The target is an N-acetyltransferase from Bacillota, or possibly one domain of it.

Target sequence: MIRPLVESDFNAAIQIVNRNWKNVYVGYVNQGLLNDAGCQERSQQLREDFINHRLSEYVWEESGQILGLLSMGTTADTDKASAFEIWRIYIAAEAQGKGIGGRLLVFAEQMAKENGYSEIIIWAFSENARAIRFYQKYGYQIDKKAYLNAPYLTYGTRLSKNIS

Starting nanobody, numbered sequentially along the chain: EVQLVESGGGLVQPGGSLRLSCAASGFTFSVFYISWVRQAPGKGLEWVATISQDGSEKDYVDSVQGRFTISRDNAKKSLYLQMNSLRAEDTAVYYCARLRLDIPDPMGLIYKRGQGTLVTVSS

This is the structural model for those sequences.
């Protein structure tokens, strides 16, 4: 089920993230983020976030297998200075369609409430229509669309939900 | 500890040149895209340029294209910005920055930056 990420989970969590990037984003995200160097860069960033306690990191585990990753914390968006943000939410391909994403989303909203937040936000690449529909199903509303400069070179969509 | 330290700013006349440097430490410099961003007096942060991990991709904001050149030396853990044909509107504090890689706010979501170096372009 849902539990804090520990160091021994990193290899499994990184594989989930990098496979999601390569499988979902290949048609619209800068290829430089989808090659081995891009994968290594994301891996290093996840490790730094954990070691420095920059984000709250959780995994979805079933029978010793890591099937999902959730990273969350205070947003860095200057026009949403009081919001909580889901920085990463990824589900292993073989575990999709089992309601795991919805459970991780509800968990993140509960944690935001417990930490005194009344608003939660998430970004998705604008071309990821499936992710955007999923967040809208859970009550999120689009509040911003912006071109993401290098290294992304594609549009992003921010969604927001009041969780008071 | 992750550190980025900018240098090379100063006062220069319009049409002049400056070269900015950024020394990186506390992380594996060669595995990250690195960017220059700037903040003019009374304005928000503006993205200027980004360079890929091995230097093979370079991207610039339209207003500096053809005048500025970003480069890196991974052996020295250093990032550079060669600024030519400087204009008054290039006056700003320039920051060397790592941007977040997940899905950042493009309005200047900075994972890490230095203290900045001031460039003043004035007659």
């Amino acid at each position: 089920m849902i539990r804090p990420l520990v160091e021994s989970d990193f290899n499994a969590a990184i594989q989930i993230v990098n496979r999601n990037w390569k499988n979902v984003y290949v048609g619209y995200v800068n290829q430089g983020l989808l090659n081995d160097a891009g994968c290594q860069e994301r891996s290093q960033q996840l490790r730094e976030d954990f070691i420095n306690h920059r984000l709250s990191e959780y995994v979805w585990e079933e029978s010793g297998q890591i099937l999902g990753l959730l990273s969350m914390g205070t947003t860095a968006d200057t026009d949403k200075a009081s919001a909580f943000e889901i920085w990463r939410i990824y589900i292993a391909a073989e575990a999709q369609g089992k309601g795991i994403g919805g459970r991780l989303l509800v968990f993140a909203e509960q944690m935001a409430k417990e930490n005194g937040y009344s608003e939660i936000i998430i970004w998705a690449f604008s071309e990821n229509a499936r992710a955007i529909r999923f967040y809208q199903k859970y009550g999120y509303q689009i509040d911003k669309k912006a071109y993401l400069n290098a290294p992304y070179l594609t549009y992003g969509t921010r969604l927001s939900k009041n969780i008071s | 500890e992750v550190q980025l330290v900018e240098s090379g700013g100063g006062l220069v006349q319009p049409g002049g040149s400056l070269r900015l440097s950024c020394a990186a430490s506390g992380f594996t410099f060669s595995v990250f895209y690195i960017s220059w961003v700037r903040q003019a007096p009374g304005k928000g942060l503006e993205w200027v340029a980004t360079i890929s991990q091995d230097g093979s991709e370079k991207d610039y904001v339209d207003s500096v294209q053809g005048r500025f050149t970003i480069s890196r030396d991974n052996a020295k853990k250093s990032l550079y910005l060669q600024m030519n044909s400087l204009r008054a509107e290039d006056t700003a504090v320039y920051y060397c920055a790592r941007l977040r890689l997940d899905i950042p706010d493009p309005m200047g979501l900075i994972y890490k930056r230095g203290q900045g170096t001031l460039v003043t372009v004035s007659s």

All structures and outcomes here are computed predictions, and none has been checked by experiment.

What happens when two edits are made in the binder's CDR3 loop, methionine 107 to glutamate and glycine 108 to serine? Met107 only grazes the target's Lys144, and Gly108 has no lasting contact. Predicted affinity rises, and this variant becomes the template, the design on which further edits are made. Glu107 just brushes target Thr78, while Ser108 rests against target Ala76 and hydrogen-bonds to Asp77. The serine's new contacts may explain the gain, though the edits are not tested separately.

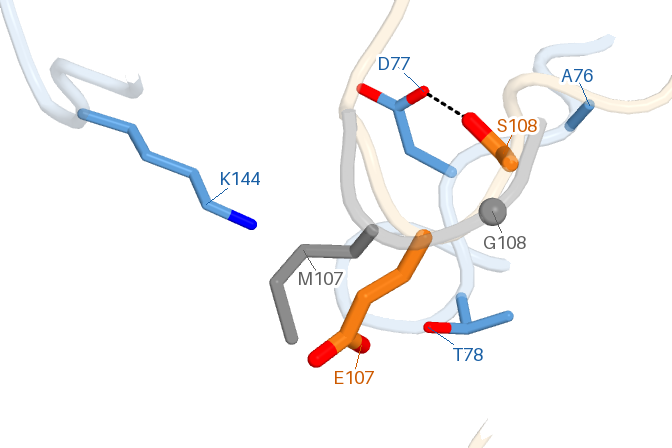
Methionine 107 to glutamate and glycine 108 to serine, with old side chains in gray, new ones in orange, and target Ala76, Asp77, Thr78 and Lys144 in blue. Each close-up shows one of several predicted models, with close polar atoms joined by dashes; the discussion ignores those that don't recur across predictions.

How does the binder fare with glutamine 53 to leucine and isoleucine 103 to arginine? Gln53, in CDR2, touches target Ala37 and hydrogen-bonds to Glu41; Ile103, in CDR3, lies against target Trp123, Ala124 and Phe125. The pair is predicted to be tolerated, without displacing the template. Leu53 keeps only the Ala37 contact, while Arg103 forms a salt bridge with target Glu85, leans on Trp87 and makes a backbone hydrogen bond to Tyr152. Gains and losses may cancel.

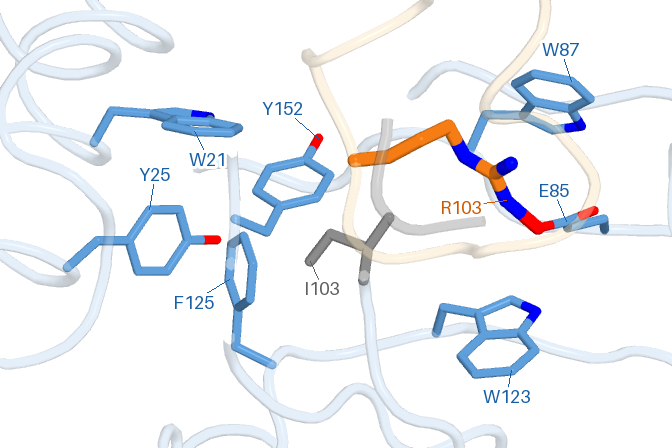
Isoleucine 103 to arginine, with target Glu85, Trp87, Trp123, Phe125 and Tyr152.

What about valine 31 to tyrosine, in CDR1, together with glutamate 107 to leucine? Val31 sits against target Gln40 and Glu41, and Glu107 hardly reaches target Thr78. Predicted affinity is about the same, so the template stays. Tyr31 hydrogen-bonds to Gln40, and Leu107 finds no stable partner. The new bond may merely replace one that Gln40 could make with water.

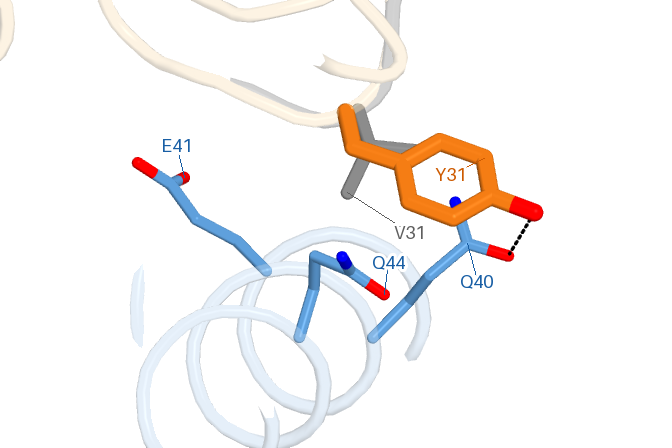
Valine 31 to tyrosine, beside target Gln40, Glu41 and Gln44.

What follows from phenylalanine 32 to arginine and serine 108 to alanine? Phe32, in CDR1, contacts target Glu41 and Gln44, while Ser108 engages target Ala76 and Asp77. The variant ranks level with the template and is set aside. Arg32 keeps the old contacts, adding hydrogen bonds to target Gln44 and Gln45 and a salt bridge with Glu48. Ala108 lacks the hydroxyl that bonded to Asp77, a loss that could offset those additions.

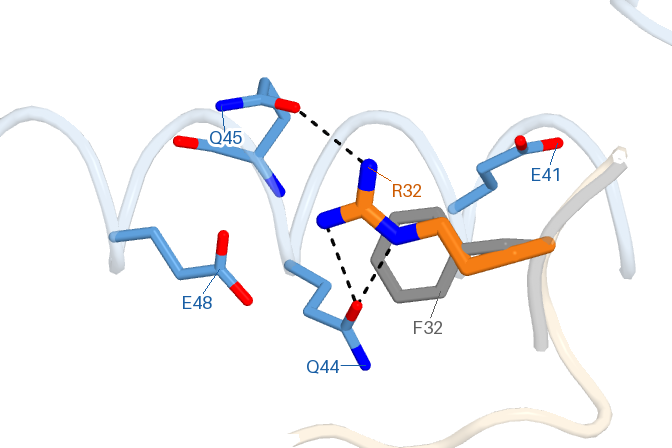
Phenylalanine 32 to arginine, with target Glu41, Gln44, Gln45 and Glu48.

Where does a variant with phenylalanine 27 to proline and glutamine 53 to aspartate rank? Phe27, in CDR1, skims target Glu48, and Gln53 holds target Ala37 and Glu41. It ranks about the same, and neither edit is kept. Pro27 has no regular contact, and Asp53 scarcely meets Ala37. The binder's Phe32 shifts onto target Leu33, Ala37 and Gly38, which may make up for the lost bond to Glu41.

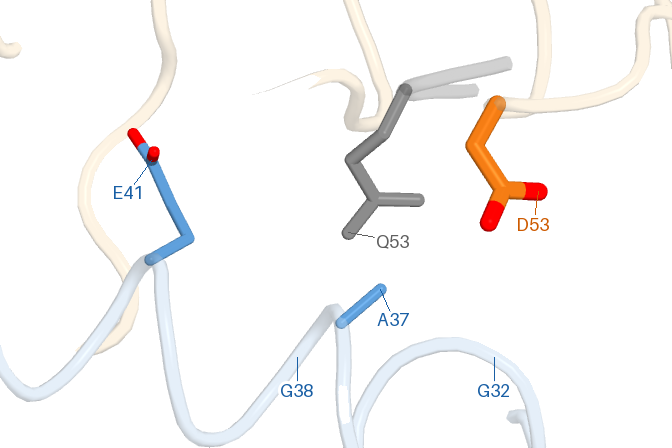
Glutamine 53 to aspartate, near target Ala37, Gly38 and Glu41.

What does glutamine 53 to leucine do alone, at that same contact with target Ala37 and Glu41? Predicted affinity falls sharply. Leu53 still touches Ala37 but cannot hydrogen-bond to Glu41, and the binder's Asp102 loses its salt bridge with target Arg54. Losing the Glu41 bond seems costly unless something compensates, as Arg103 apparently does when paired with this leucine.

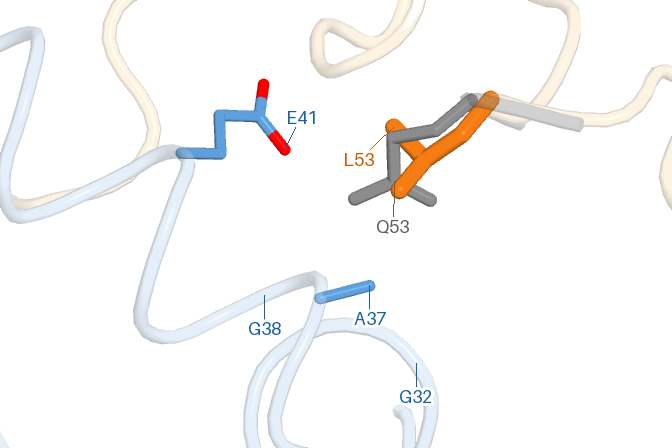
Glutamine 53 to leucine, near target Ala37, Gly38 and Glu41.

How about threonine 50 to aspartate, at a CDR2 position that rests on target Ala150? This edit is predicted to be very damaging. The binder cannot be placed reliably on the target, so there are no new contacts to read. One possibility is that a charged group is poorly accommodated against a small nonpolar residue.

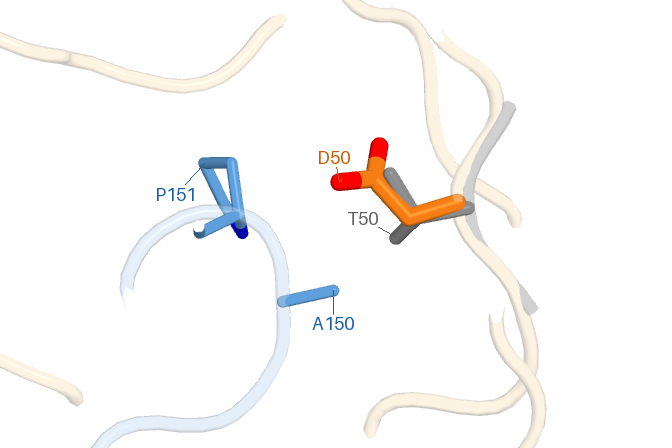
Threonine 50 to aspartate, with target Ala150 and Pro151.

Does aspartate 59 to glutamate matter, given that this CDR2 residue also touches target Ala150? The edit is predicted to be harmless, and the template stands. Glu59 keeps that contact and reaches target Leu153 as well. With the charge unchanged, the extra methylene probably adds too little packing to count.

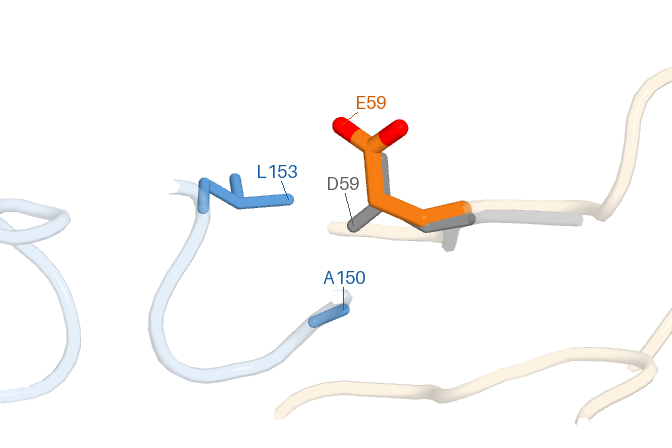
Aspartate 59 to glutamate, beside target Ala150 and Leu153.

What is the effect of aspartate 102 to serine? This CDR3 aspartate forms salt bridges with target Arg54 and Arg88, touches Trp87, makes a backbone hydrogen bond to Tyr152 and lies near the negatively charged Asp49. Predicted affinity hardly moves, and the edit is not kept. Of those contacts, Ser102 retains only Trp87. Relief from repulsion by Asp49, which now hydrogen-bonds to the binder's Tyr111, may balance the lost bridges.

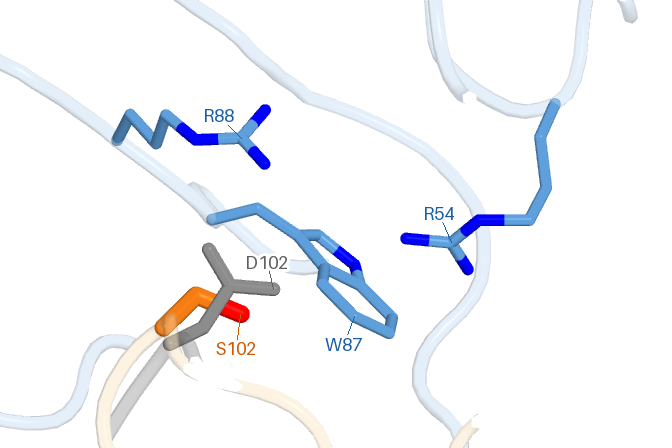
Aspartate 102 to serine, with target Arg54, Trp87 and Arg88.

How do isoleucine 103 to glycine and proline 104 to phenylalanine work together? Ile103 covers target Trp123, Ala124 and Phe125, while Pro104 touches target Tyr152. The variant ranks alongside the template, which stays. Phe104 takes over the isoleucine's patch and reaches target Leu148, and Gly103 makes a backbone hydrogen bond to Tyr152. It appears that either position can supply nonpolar cover for this patch.

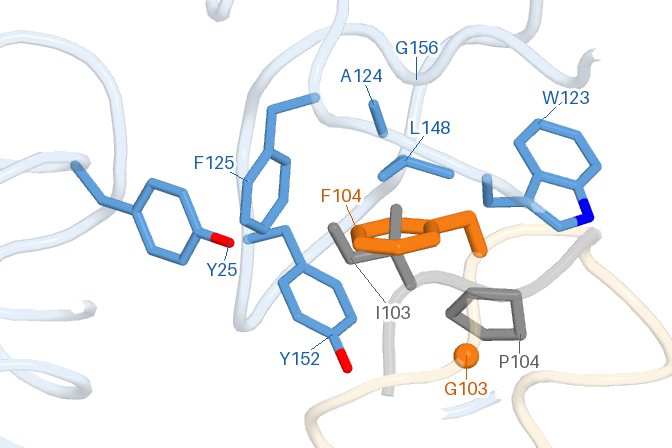
Isoleucine 103 to glycine and proline 104 to phenylalanine, with target Trp123, Phe125, Leu148 and Tyr152.

And proline 104 to phenylalanine by itself, replacing the ring that touches target Tyr152? Predicted affinity is again about unchanged, so the proline remains. Phe104 contacts target Trp123, Ala124, Phe125, Leu148 and Tyr152, while the binder's Asp102 loses its bridge to target Arg54. The larger ring may add little because much of that surface was already covered.

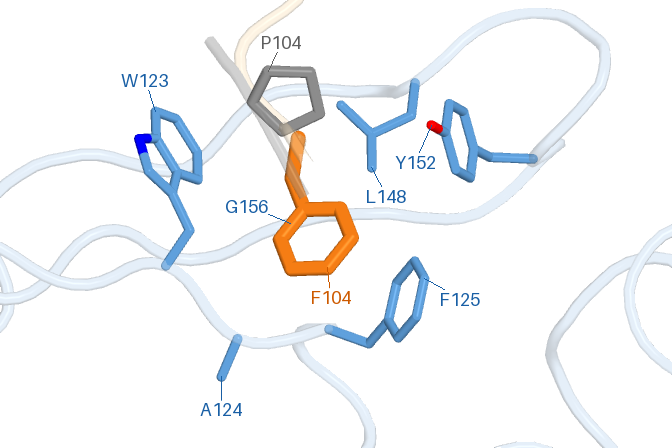
Proline 104 to phenylalanine, among target Trp123, Ala124, Phe125, Leu148 and Tyr152.

What comes of phenylalanine 32 to tyrosine with glutamine 53 to tyrosine? Both old residues contact target Glu41, with Phe32 also on target Gln44 and Gln53 on target Ala37. The variant ranks far lower, and no dependable model of the complex emerges. Two bulkier side chains might crowd the helix carrying Glu41, but neither edit can be singled out.

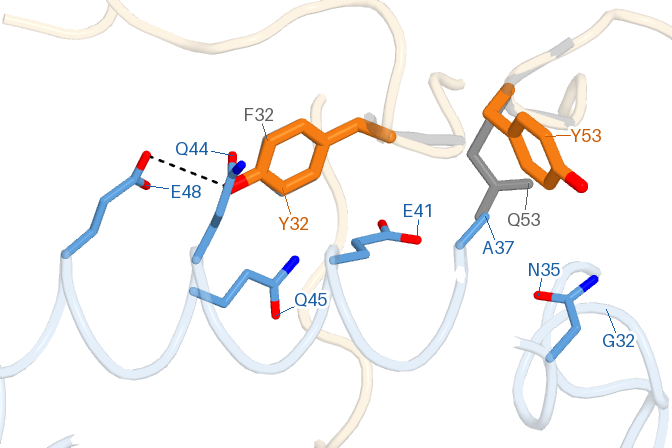
Phenylalanine 32 to tyrosine and glutamine 53 to tyrosine, with target Ala37, Glu41 and Gln44.

What if the edit is tyrosine 33 to serine? This CDR1 tyrosine hydrogen-bonds to target Asn30, lies against Gly32, Leu33 and Pro151, and bonds through its backbone to Glu41. Predicted affinity is higher, and the variant becomes the template. Ser33 gives up the ring's contacts but bonds to Glu41 through both side chain and backbone, while the binder's Leu99 and Leu101 settle onto Pro151. The added bond and this repacking plausibly outweigh the losses.

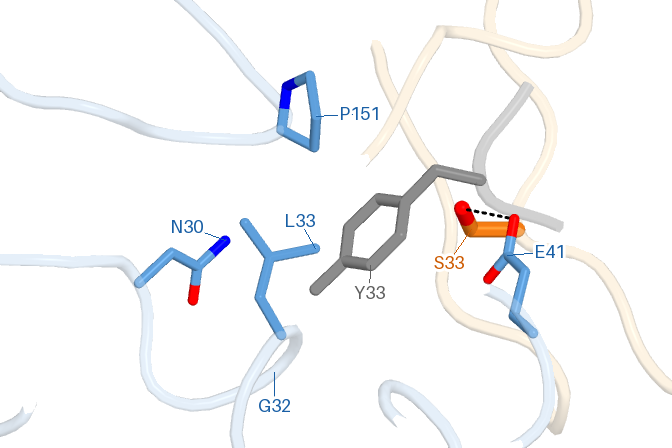
Tyrosine 33 to serine, with target Asn30, Gly32, Leu33, Glu41 and Pro151.

How does the template respond to proline 106 to leucine, where CDR3 meets target Trp123 and Leu148? Predicted affinity is much lower. Leu106 touches the same residues, so its own contacts do not explain the drop. Elsewhere, hydrogen bonds from binder Leu99 to target Gln45 and from binder Tyr111 to target Asp49 disappear, suggesting that the rigid proline helps shape the loop.

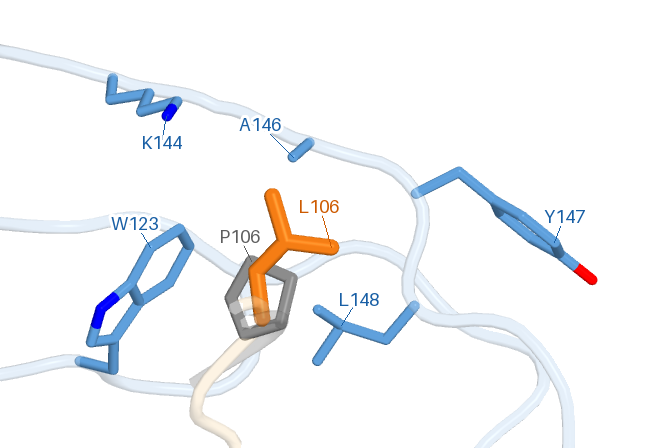
Proline 106 to leucine, near target Trp123, Ala146 and Leu148.

What do serine 33 to tryptophan and aspartate 105 to asparagine bring? Ser33 bonds to target Glu41; Asp105, in CDR3, touches and hydrogen-bonds to target Trp123, close to Asp77 and Glu85. The pair is predicted to be advantageous, and both edits enter the template. Trp33 keeps the backbone bond to Glu41 and covers target Gly32, Leu33 and Pro151. Asn105 holds on to Trp123 and hydrogen-bonds to both acidic residues. Removing charge repulsion and restoring aromatic packing could each contribute, and their shares are unknown.

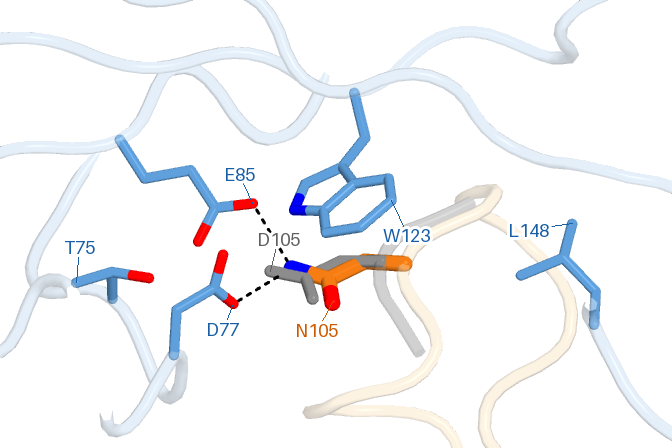
Aspartate 105 to asparagine, with target Asp77, Glu85 and Trp123.

Where do leucine 101 to glutamine and serine 108 to leucine lead? In CDR3, Leu101 lies against target Leu33, Pro151 and Tyr152, and Ser108 now touches target Trp87. The variant ranks lower and is dropped. Gln101 retains only Pro151 and the backbone bond to Tyr152, Leu108 has no settled contact, and binder Trp33 loses hold of target Leu33 and Glu41. A polar residue may loosen this nonpolar cluster, though either edit could be responsible.

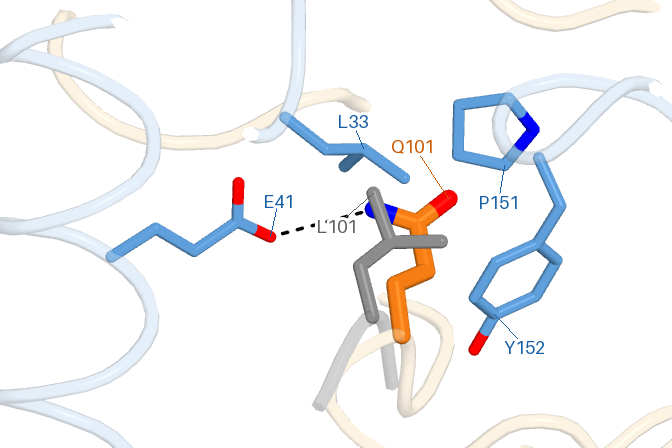
Leucine 101 to glutamine, with target Leu33, Glu41, Pro151 and Tyr152.

What does proline 104 to leucine do, now that the proline itself rests on target Trp123, Ala124 and Phe125? It is predicted to be harmful. Leu104 keeps those contacts and adds target Trp21 and Tyr152, but binder Asn105 loses its hydrogen bond to Trp123. The wider contact may come at the expense of the loop's geometry.

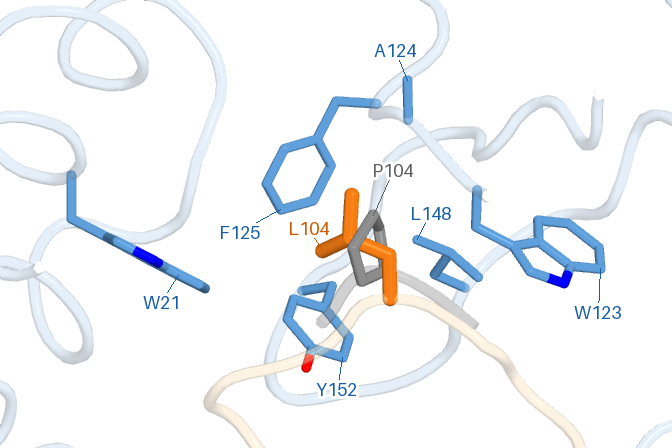
Proline 104 to leucine, among target Trp21, Trp123, Ala124, Phe125 and Tyr152.

How does proline 104 to phenylalanine fare on this template, starting from that same patch? Predicted affinity falls, and the proline stays. Phe104 covers the patch and extends to target Trp21 and Tyr25, so the contacts alone do not account for the result. The same edit is tolerated alongside binder Tyr33 and Asp105, which suggests that the present loop arrangement depends more on proline.

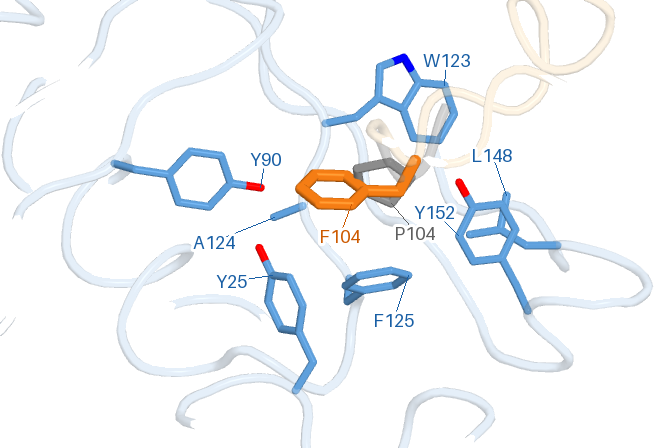
Proline 104 to phenylalanine, with target Tyr25, Trp123, Ala124 and Phe125.

The best design overall carries tyrosine 33 to tryptophan, aspartate 105 to asparagine, methionine 107 to glutamate and glycine 108 to serine. Its predicted affinity is far higher than that of the starting nanobody, and its interface is modelled with confidence.

Final sequence: EVQLVESGGGLVQPGGSLRLSCAASGFTFSVFWISWVRQAPGKGLEWVATISQDGSEKDYVDSVQGRFTISRDNAKKSLYLQMNSLRAEDTAVYYCARLRLDIPNPESLIYKRGQGTLVTVSS

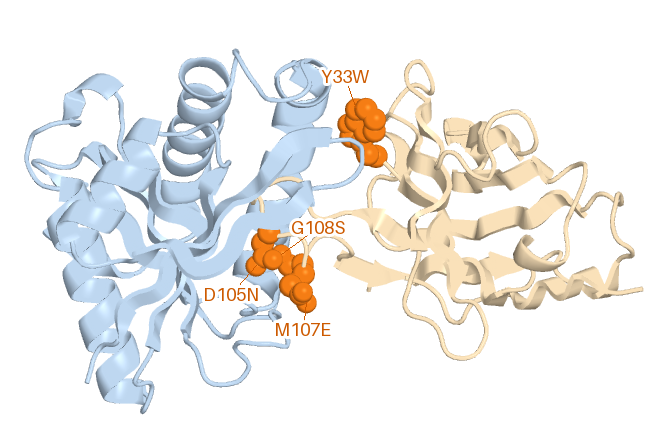
The whole final complex, with the target in pale blue, the binder in pale orange, and side chains that differ from the start as orange spheres.

Against this target, the predictions favor a CDR3 that combines nonpolar packing with well-placed polar groups. Leu101 lies on target Leu33, Pro151 and Tyr152, Ile103 meets target Trp87, and prolines at 104 and 106 cover the surface around target Trp123. A neutral hydrogen-bond donor at 105 appears to suit target Asp77 and Glu85, and position 108 fares well with a small side chain. The binder's Arg98, Arg100, Asp102 and Glu107 pair with target Glu48, Asp49, Arg88 and Lys144 respectively, although the two binder arginines are untested and the two acids are replaceable on an earlier template.

In the other loops, the predictions favor Gln53 as a donor to target Glu41, and a residue at 33 that keeps its backbone bond to that glutamate, either a serine that also bonds through its side chain or, alongside Asn105, a tryptophan that packs broadly. They disfavor aspartate at 50, an uncompensated leucine at 53, paired tyrosines at 32 and 53, glutamine at 101 combined with leucine at 108, and larger nonpolar replacements for either CDR3 proline. Extra contacts alone often leave predicted affinity unchanged or lower, so each edit is best judged together with its effect on the rest of the interface.